# Side-chain replacements in a minibinder for a streptococcal NTP pyrophosphohydrolase

A tryptophan in a loop, beside a β-strand with a free edge, marked the binding site on the target, an NTP pyrophosphohydrolase from Streptococcus sanguinis. The starting design, a 73-residue minibinder, paired its first strand with that edge and laid a helix across the neighboring sheet. All structures and effects described here came from computational prediction, not from measurement.

Target sequence: MTVKLISHTLIEKEGKYLLIKRSKIKRGLPNVYPSYWDIPGGSVEENELPREAALREAMEEVNQKILIDKIIHEDSQFDASKDTVFTRLVYAGRITEQRDIILVP

Starting binder sequence: MFLFIDYPGGLPVLIRFLYYQRNVRSMSPEERERYRRRLVEMIRRMARENPELAEFARMLLRILEEIDEELRR

Computed backbone of the complex, before any changes:
């Protein structure tokens, strides 16, 4: 049985939070789920800490440099088909510099 | 699409909605129905108690309908 971490950041600006809509197909591979709403984030990669993944995903997905304030939520789900526990860490974060918000396909 | 929502009125609903969206296919039909019913109740309560979140609530309810349609396929 494997445990995989997924890091998300709920990015705050002016009392509001940033949501993204994920595509059904990502980089030539089917998305794990069909089109859906999410907060920025993704899998923690090898040799990467969960907070590093959160920062990387914010830049990659929405072109934002953020400061993580704290962790606000954790949940875990066992996926029997993959024999894997997926653990999601959701951080609260804020934008540290003025940048255009750009969705990256 | 970008959407900004008010904290703290929307956070509990958003987190539970995202959990449902991610996990609905691994739930039993009974779990799915129970979770969905409770989630709709939370969304509607959020909209009643926080009128500024009514548009967000409508968006979430619409997405739940889209999920239902996808599950029927």
């Amino acid at each position: 049985m494997t445990v995989k971490l997924i890091s998300h950041t709920l990015i705050e600006k002016e009392g509001k939070y940033l949501l993204i809509k994920r595509s059904k197909i990502k980089r030539g591979l089917p998305n794990v789920y069909p089109s859906y709403w999410d907060i920025p984030g993704g899998s923690v990669e090898e040799n990467e800490l969960p907070r590093e993944a959160a920062l990387r995903e914010a830049m990659e997905e929405v072109n934002q440099k953020i400061l993580i304030d704290k962790i606000i939520h954790e949940d875990s789900q066992f996926d029997a088909s993959k024999d894997t526990v997926f653990t999601r860490l959701v951080y609260a974060g804020r934008i540290t510099e003025q940048r255009d918000i750009i969705l990256v396909p | 699409m970008f959407l900004f929502i008010d904290y703290p009125g929307g956070l509990p609903v958003l987190i539970r909605f995202l959990y449902y969206q991610r996990n609905v296919r691994s739930m039993s039909p009974e779990e799915r129905e129970r979770y969905r019913r409770r989630l709709v109740e939370m969304i509607r309560r959020m909209a009643r108690e926080n009128p500024e979140l009514a548009e967000f609530a409508r968006m979430l309810l619409r997405i739940l309908e889209e999920i239902d349609e996808e599950l029927r396929r």

Each mutant was made from the current lead, the best design up to that point, and compared with it. All replacements were in the binder.

## Ile15Phe

Ile15, in the binder's first helix, touched the target's His73. Of the two, the starting design and this mutant, the better predicted binder was the mutant, which became the current lead. Phenylalanine kept His73 and also reached the target's Ile72 and Val90. Its broad ring probably covered a largely nonpolar patch that isoleucine was too short to span.

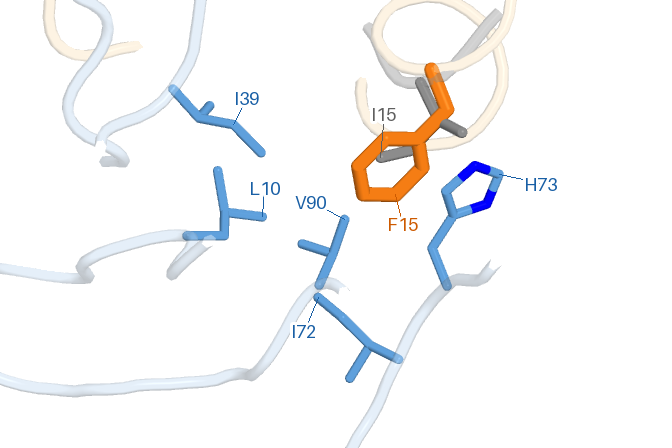
Ile15Phe near target Ile72, His73 and Val90, with the old side chain gray, the new one orange and target residues blue. Each close-up shows one of several predicted models, with close polar atoms joined by dashes; a bond that most other predictions lack is treated as absent in the text.

## Met1Ile, Leu3Ile and Gln21Arg

Binder Met1 and Leu3 made backbone hydrogen bonds with target Lys21 and Leu19, respectively, and both touched Trp37. Gln21, in the first helix, hydrogen-bonded to that tryptophan's backbone. The predicted effect on binding was unfavorable, and the mutant was dropped. Arg21 formed a salt bridge with target Asp38, but all those hydrogen bonds disappeared. The new charge pair apparently could not compensate for the loosened strand.

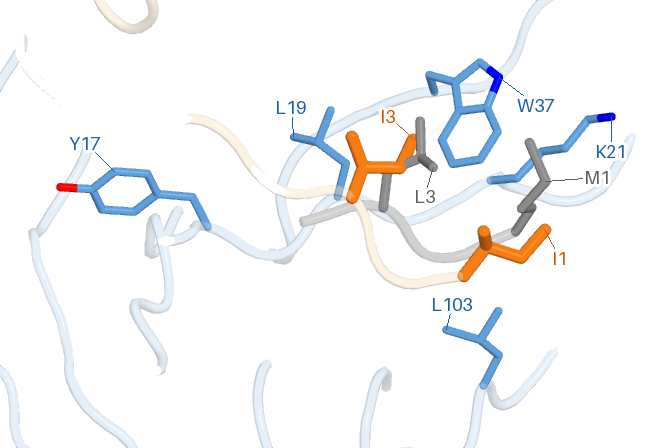
Met1Ile and Leu3Ile near target Leu19, Lys21 and Trp37.

## Leu14Ser and Tyr19Glu

In the binder's first helix, Leu14 rested against target Leu19, and Tyr19 against target Asp75. With both replaced, binding was predicted to weaken greatly, so the current lead stood. No reliable binding arrangement emerged. Serine removed nonpolar surface, while glutamate would bring a negative charge near an aspartate; either could have been responsible.

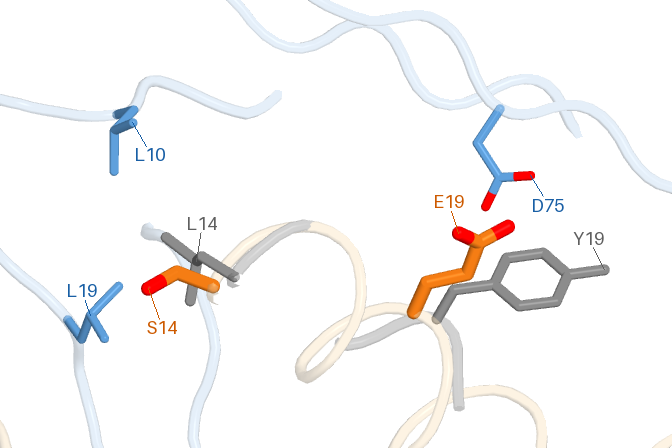
Leu14Ser and Tyr19Glu near target Leu10, Leu19 and Asp75.

## Phe2Tyr

Phe2, on the binder's strand, lay among target Leu18, Ile101 and Leu103. With tyrosine there, the binder was expected to bind much as before, and the replacement was not kept. The ring retained its partners and added target Ile20, suggesting room for a hydroxyl group but little benefit from it.

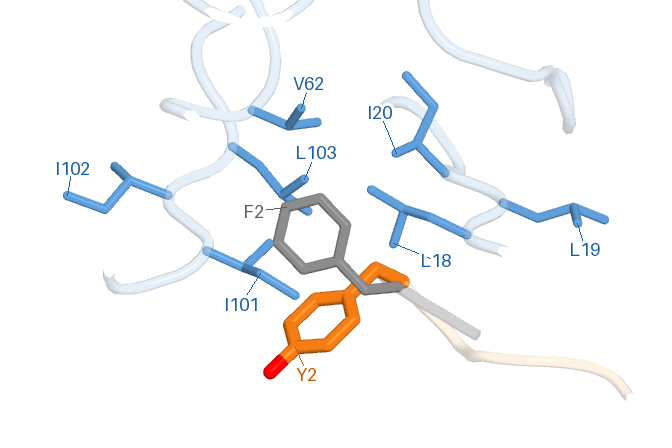
Phe2Tyr among target Leu18, Ile20, Ile101 and Leu103.

## Glu70Leu

Glu70, in the binder's third helix, had no persistent partner in the current lead. Leucine kept predicted affinity near that baseline and was not retained. It did meet target Tyr33 and Pro34, but nonpolar contact with this loop seemed to add little.

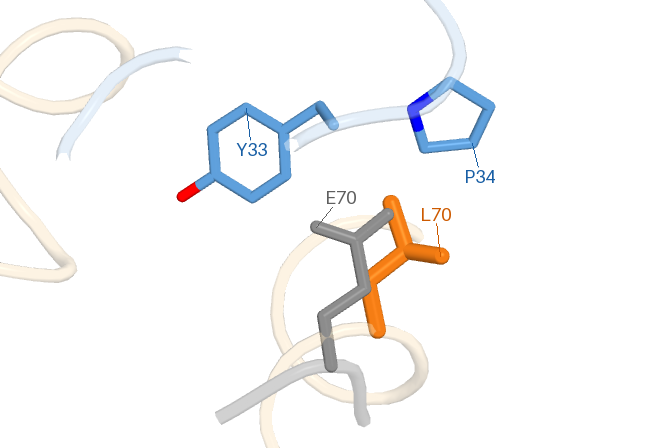
Glu70Leu beside target Tyr33 and Pro34.

## Ile5Asp, Gln21Met and Arg22Ala

Binder Ile5 paired with the backbone of target Tyr17 and touched Leu19. Binder Gln21 bonded to the Trp37 backbone, and Arg22 formed a salt bridge with target Asp75. Of the two designs, the current lead remained by far the better predicted binder. The mutant could not be placed confidently. It put a charge in a nonpolar contact and removed polar side chains from the helix, and these effects could not be separated.

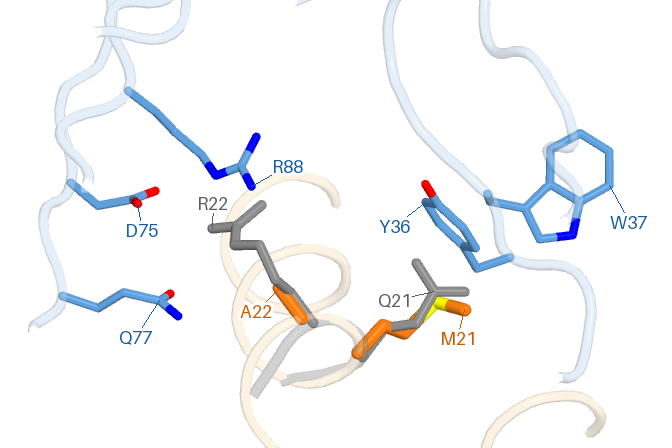
Gln21Met and Arg22Ala, with the mutant laid onto the earlier pose, near target Trp37, Asp75 and Arg88.

## Phe2Tyr and Leu14Ser

Binder Phe2 adjoined target Leu18, Ile101 and Leu103, while binder Leu14 covered target Leu19. The computed effect of replacing both was strongly unfavorable, and the pair was discarded. Again the binder found no dependable placement. Because Phe2Tyr alone had been neutral, Leu14Ser was the likely cause: a small polar residue could hardly substitute for leucine against a hydrophobic neighbor.

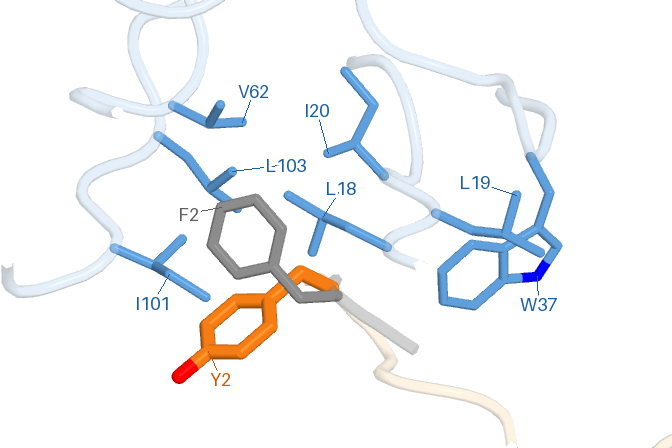
Phe2Tyr near target Leu18, Ile101 and Leu103.

## Tyr19Arg

Binder Tyr19 leaned against target Asp75 without complementing its charge. Introducing arginine was predicted to improve binding, and this mutant became the current lead. Arg19 formed a salt bridge with Asp75 and extended to target Gln77. A long, positive side chain appeared to suit this acidic spot, consistent with the poor showing of the mutant containing Tyr19Glu.

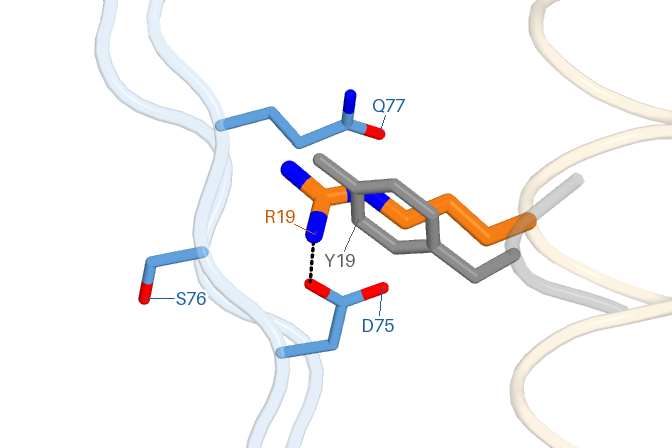
Tyr19Arg beside target Asp75, Ser76 and Gln77.

## Leu11Ser and Arg25Glu

Leu11, in a binder loop, touched target Leu10; Arg25, in the first helix, had no steady partner. With both replaced, the binder was expected to bind more avidly, and both were carried forward. Ser11 made no lasting contact, whereas Glu25 formed salt bridges with target Lys24 and Lys26, and binder Tyr7 now met Leu10. Charge reversal near the lysines plausibly helped, although neither replacement was tested alone.

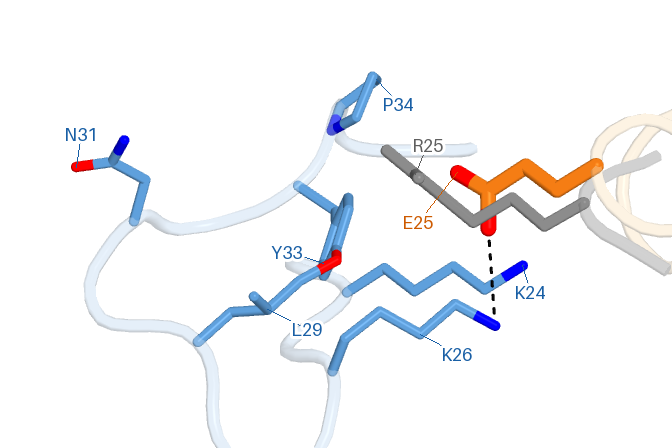
Arg25Glu near target Lys24, Lys26 and Tyr33.

## Glu25Asp

Binder Glu25 now paired with target Lys24 and Lys26. Relative to the current lead, aspartate left predicted affinity about level, so glutamate stayed. The shorter side chain lost those salt bridges and only grazed target Tyr33. The bridges were therefore probably dispensable; any benefit here might have come from negative charge in general, or from removing arginine.

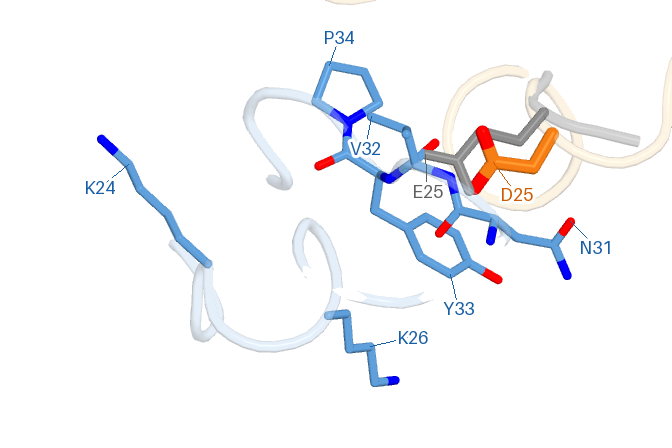
Glu25Asp near target Lys24, Lys26 and Tyr33.

## Ile5Leu, Gln21Ile and Glu25Asp

Binder Ile5 lay against target Tyr17 and Leu19, Gln21 bonded to the Trp37 backbone, and Glu25 faced the lysines. Between this mutant and the current lead, the prediction favored the lead, which was kept. The binder adopted a different pose, with Leu5 unpaired from Tyr17 and Ile21 against target Trp37 and Asp38 without the hydrogen bond. Since Glu25Asp alone had been neutral, suspicion fell on the other replacements.

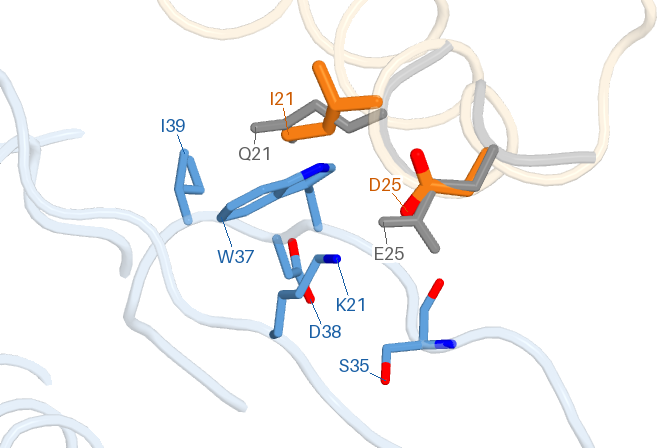
Glu25Asp and Gln21Ile, with the old binder laid onto the new pose, near target Lys21, Trp37 and Asp38.

## Ile5Tyr, Gln21Val and Glu25Pro

Binder Ile5, Gln21 and Glu25 engaged, respectively, the target's edge strand, Trp37 backbone and loop lysines. The modelled effect was markedly unfavorable, and nothing was retained. Tyr5 kept the backbone pairing but lost side-chain contact with target Tyr17. Valine could not supply glutamine's hydrogen bond, and proline, now against target Tyr33, may have strained the helix. Their separate contributions remained unknown.

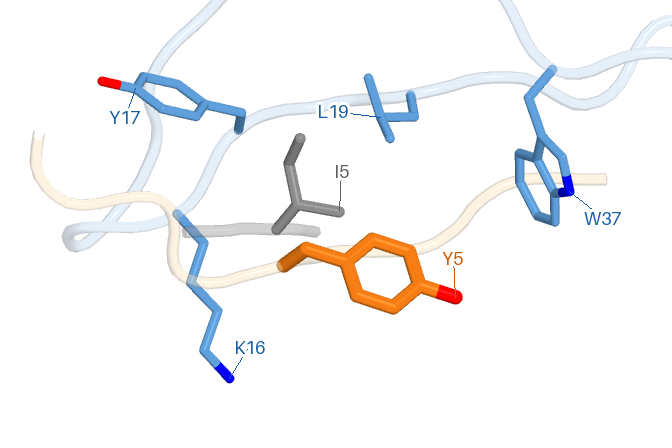
Ile5Tyr near target Tyr17 and Leu19.

## Met1Phe and Arg22Gln

Binder Met1 touched target Lys21 and Trp37. Binder Arg22 paired with target Asp75, although it also lay close to the like-charged Arg88. With these replacements, predicted binding weakened sharply, and the current lead stood. Phe1 lost Trp37, and Gln22 exchanged the salt bridge for a hydrogen bond to Arg88. Relieving the repulsion apparently did not offset the losses, though neither replacement could be blamed alone.

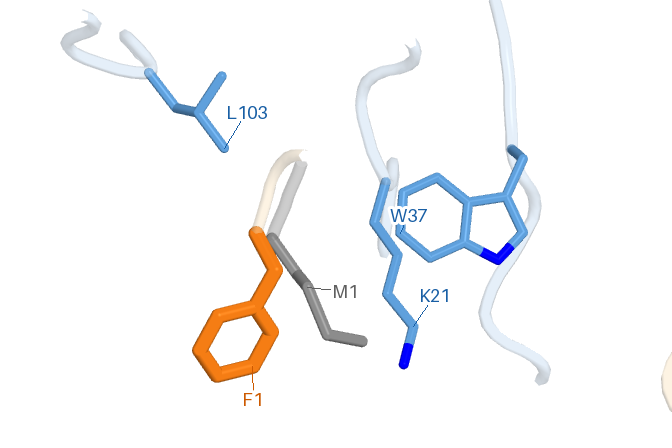
Met1Phe near target Lys21, Trp37 and Leu103.

## Phe2Trp

Binder Phe2 occupied the hydrophobic surface formed by target Leu18, Ile101 and Leu103. With tryptophan, the binder was expected to bind less avidly, and phenylalanine was kept. Trp2 had the same partners, so the contacts did not explain the decline. Perhaps the double ring fitted awkwardly where single rings had been accommodated.

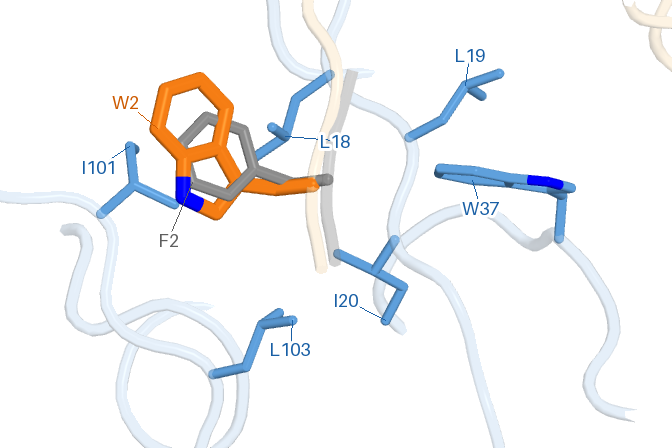
Phe2Trp among target Leu18, Ile101 and Leu103.

## Ile5Trp, Arg19Tyr and Glu70Ile

Binder Ile5 lay on the target's edge strand, Arg19 paired with target Asp75, and Glu70 touched target Pro34. Against the current lead, this combination greatly lowered predicted affinity and was rejected. Trp5 merely brushed the strand, Tyr19 lacked the salt bridge, and Ile70 met target Val32 instead. Undoing the favorable Tyr19Arg probably contributed, as may the lost strand pairing.

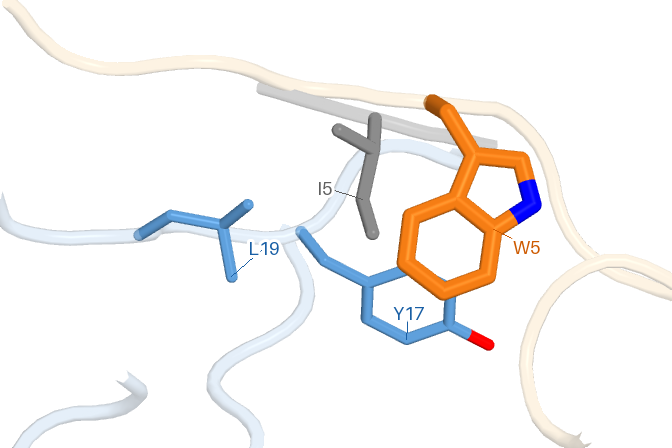
Ile5Trp near target Tyr17 and Leu19.

## Ile5Asp

Binder Ile5, which contacted target Tyr17 and Leu19, was here replaced alone. Of the two designs, the better predicted binder was the current lead, which remained in place. Asp5 had no stable partner, and the binder shifted to another pose. Aspartate is charged and poorly suited to β-strands, so it likely undermined both nonpolar contact and backbone pairing.

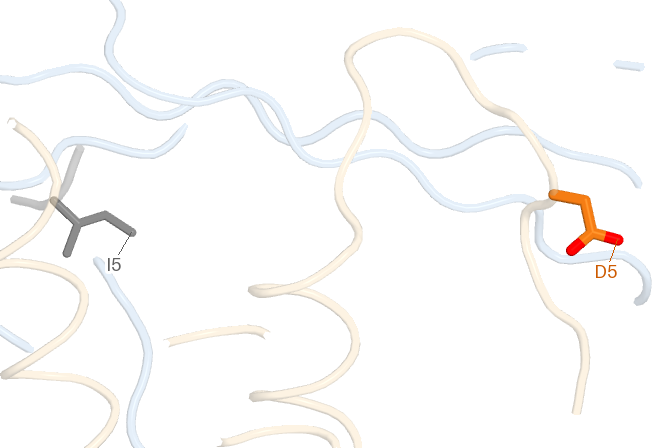
Ile5Asp, with the old binder laid onto the new pose and no target residue close enough to be drawn.

## Leu3Pro

Binder Leu3 paired with the backbone of target Leu19 and rested against Trp37. Proline's predicted effect was unfavorable, and it was not adopted. Pro3 only skimmed target Tyr17, and binder Met1 lost its backbone bond to Lys21. Proline lacks an amide hydrogen and restricts the backbone, which probably unfastened this end of the strand.

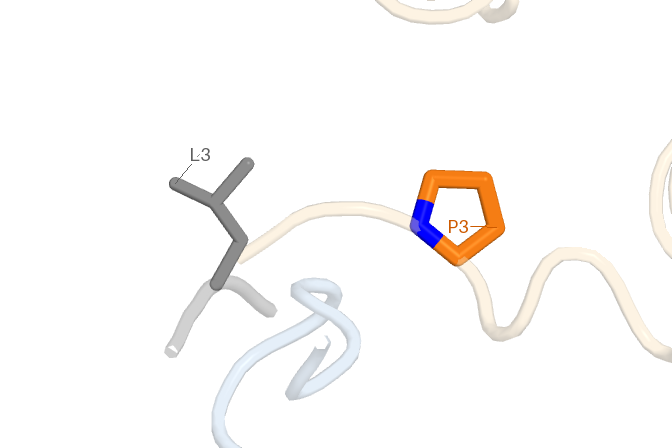
Leu3Pro, with the old binder laid onto the new pose and no target residue close enough to be drawn.

## Phe15Leu

Binder Phe15 spanned target Ile72, His73 and Val90. With leucine introduced, binding was predicted to weaken greatly, so phenylalanine stayed. Leu15 reached only His73, just as the original isoleucine had. Hydrophobicity alone thus seemed insufficient; the patch apparently called for the reach of a ring.

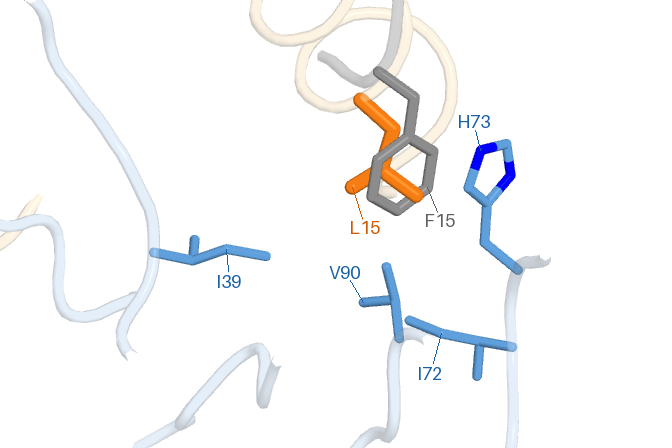
Phe15Leu near target Ile72, His73 and Val90.

## Met1Gln, Phe4Trp and Ser26Arg

Binder Met1 touched target Lys21 and Trp37. Phe4, on the binder's strand, lay among target Lys13, Lys16, Tyr17, Leu18 and Ile101, while binder Ser26 had no steady partner. The mutant was expected to bind more avidly, and all three replacements were kept. Gln1 lost Trp37 but added a hydrogen bond to Lys21, Trp4 extended to target Ile95, and Arg26 lightly touched target Arg27 and Asp79. The larger ring and the added hydrogen bond were plausible contributors, but neither was isolated.

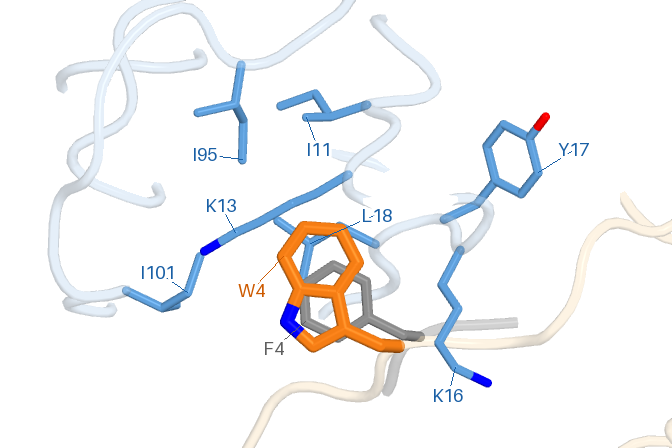
Phe4Trp among target Lys13, Tyr17, Leu18, Ile95 and Ile101.

## What the target favored

That mutant was the best design overall, with a confidently modelled interface and far better predicted binding than the start. It carried Met1Gln, Phe4Trp, Leu11Ser, Ile15Phe, Tyr19Arg, Arg25Glu and Ser26Arg.

Final binder sequence: QFLWIDYPGGSPVLFRFLRYQRNVERMSPEERERYRRRLVEMIRRMARENPELAEFARMLLRILEEIDEELRR

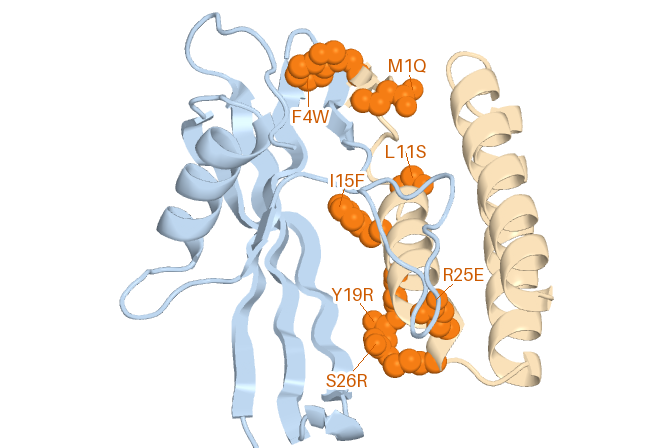
The final complex, with the target pale blue, the binder pale orange and side chains that differ from the start as orange spheres.

The predictions favored a binder strand whose positions 1, 3 and 5 paired with the backbones of target Lys21, Leu19 and Tyr17. Leucine suited position 3 and isoleucine position 5, a single aromatic ring suited position 2, and position 4 accommodated tryptophan.

Along the binder's first helix, they favored Leu14 against target Leu19, Phe15 across target Ile72, His73 and Val90, and Arg19 beside target Asp75. Keeping Gln21 for the Trp37 backbone and Arg22 for Asp75 also seemed prudent, although both were changed only in combinations. Binder position 25 accepted either acidic residue, and leucine at 70 gained nothing.

The predictions argued against tryptophan at binder position 2, proline or aspartate in the pairing strand, a small polar residue at 14, and a smaller aliphatic side chain in place of the ring at 15.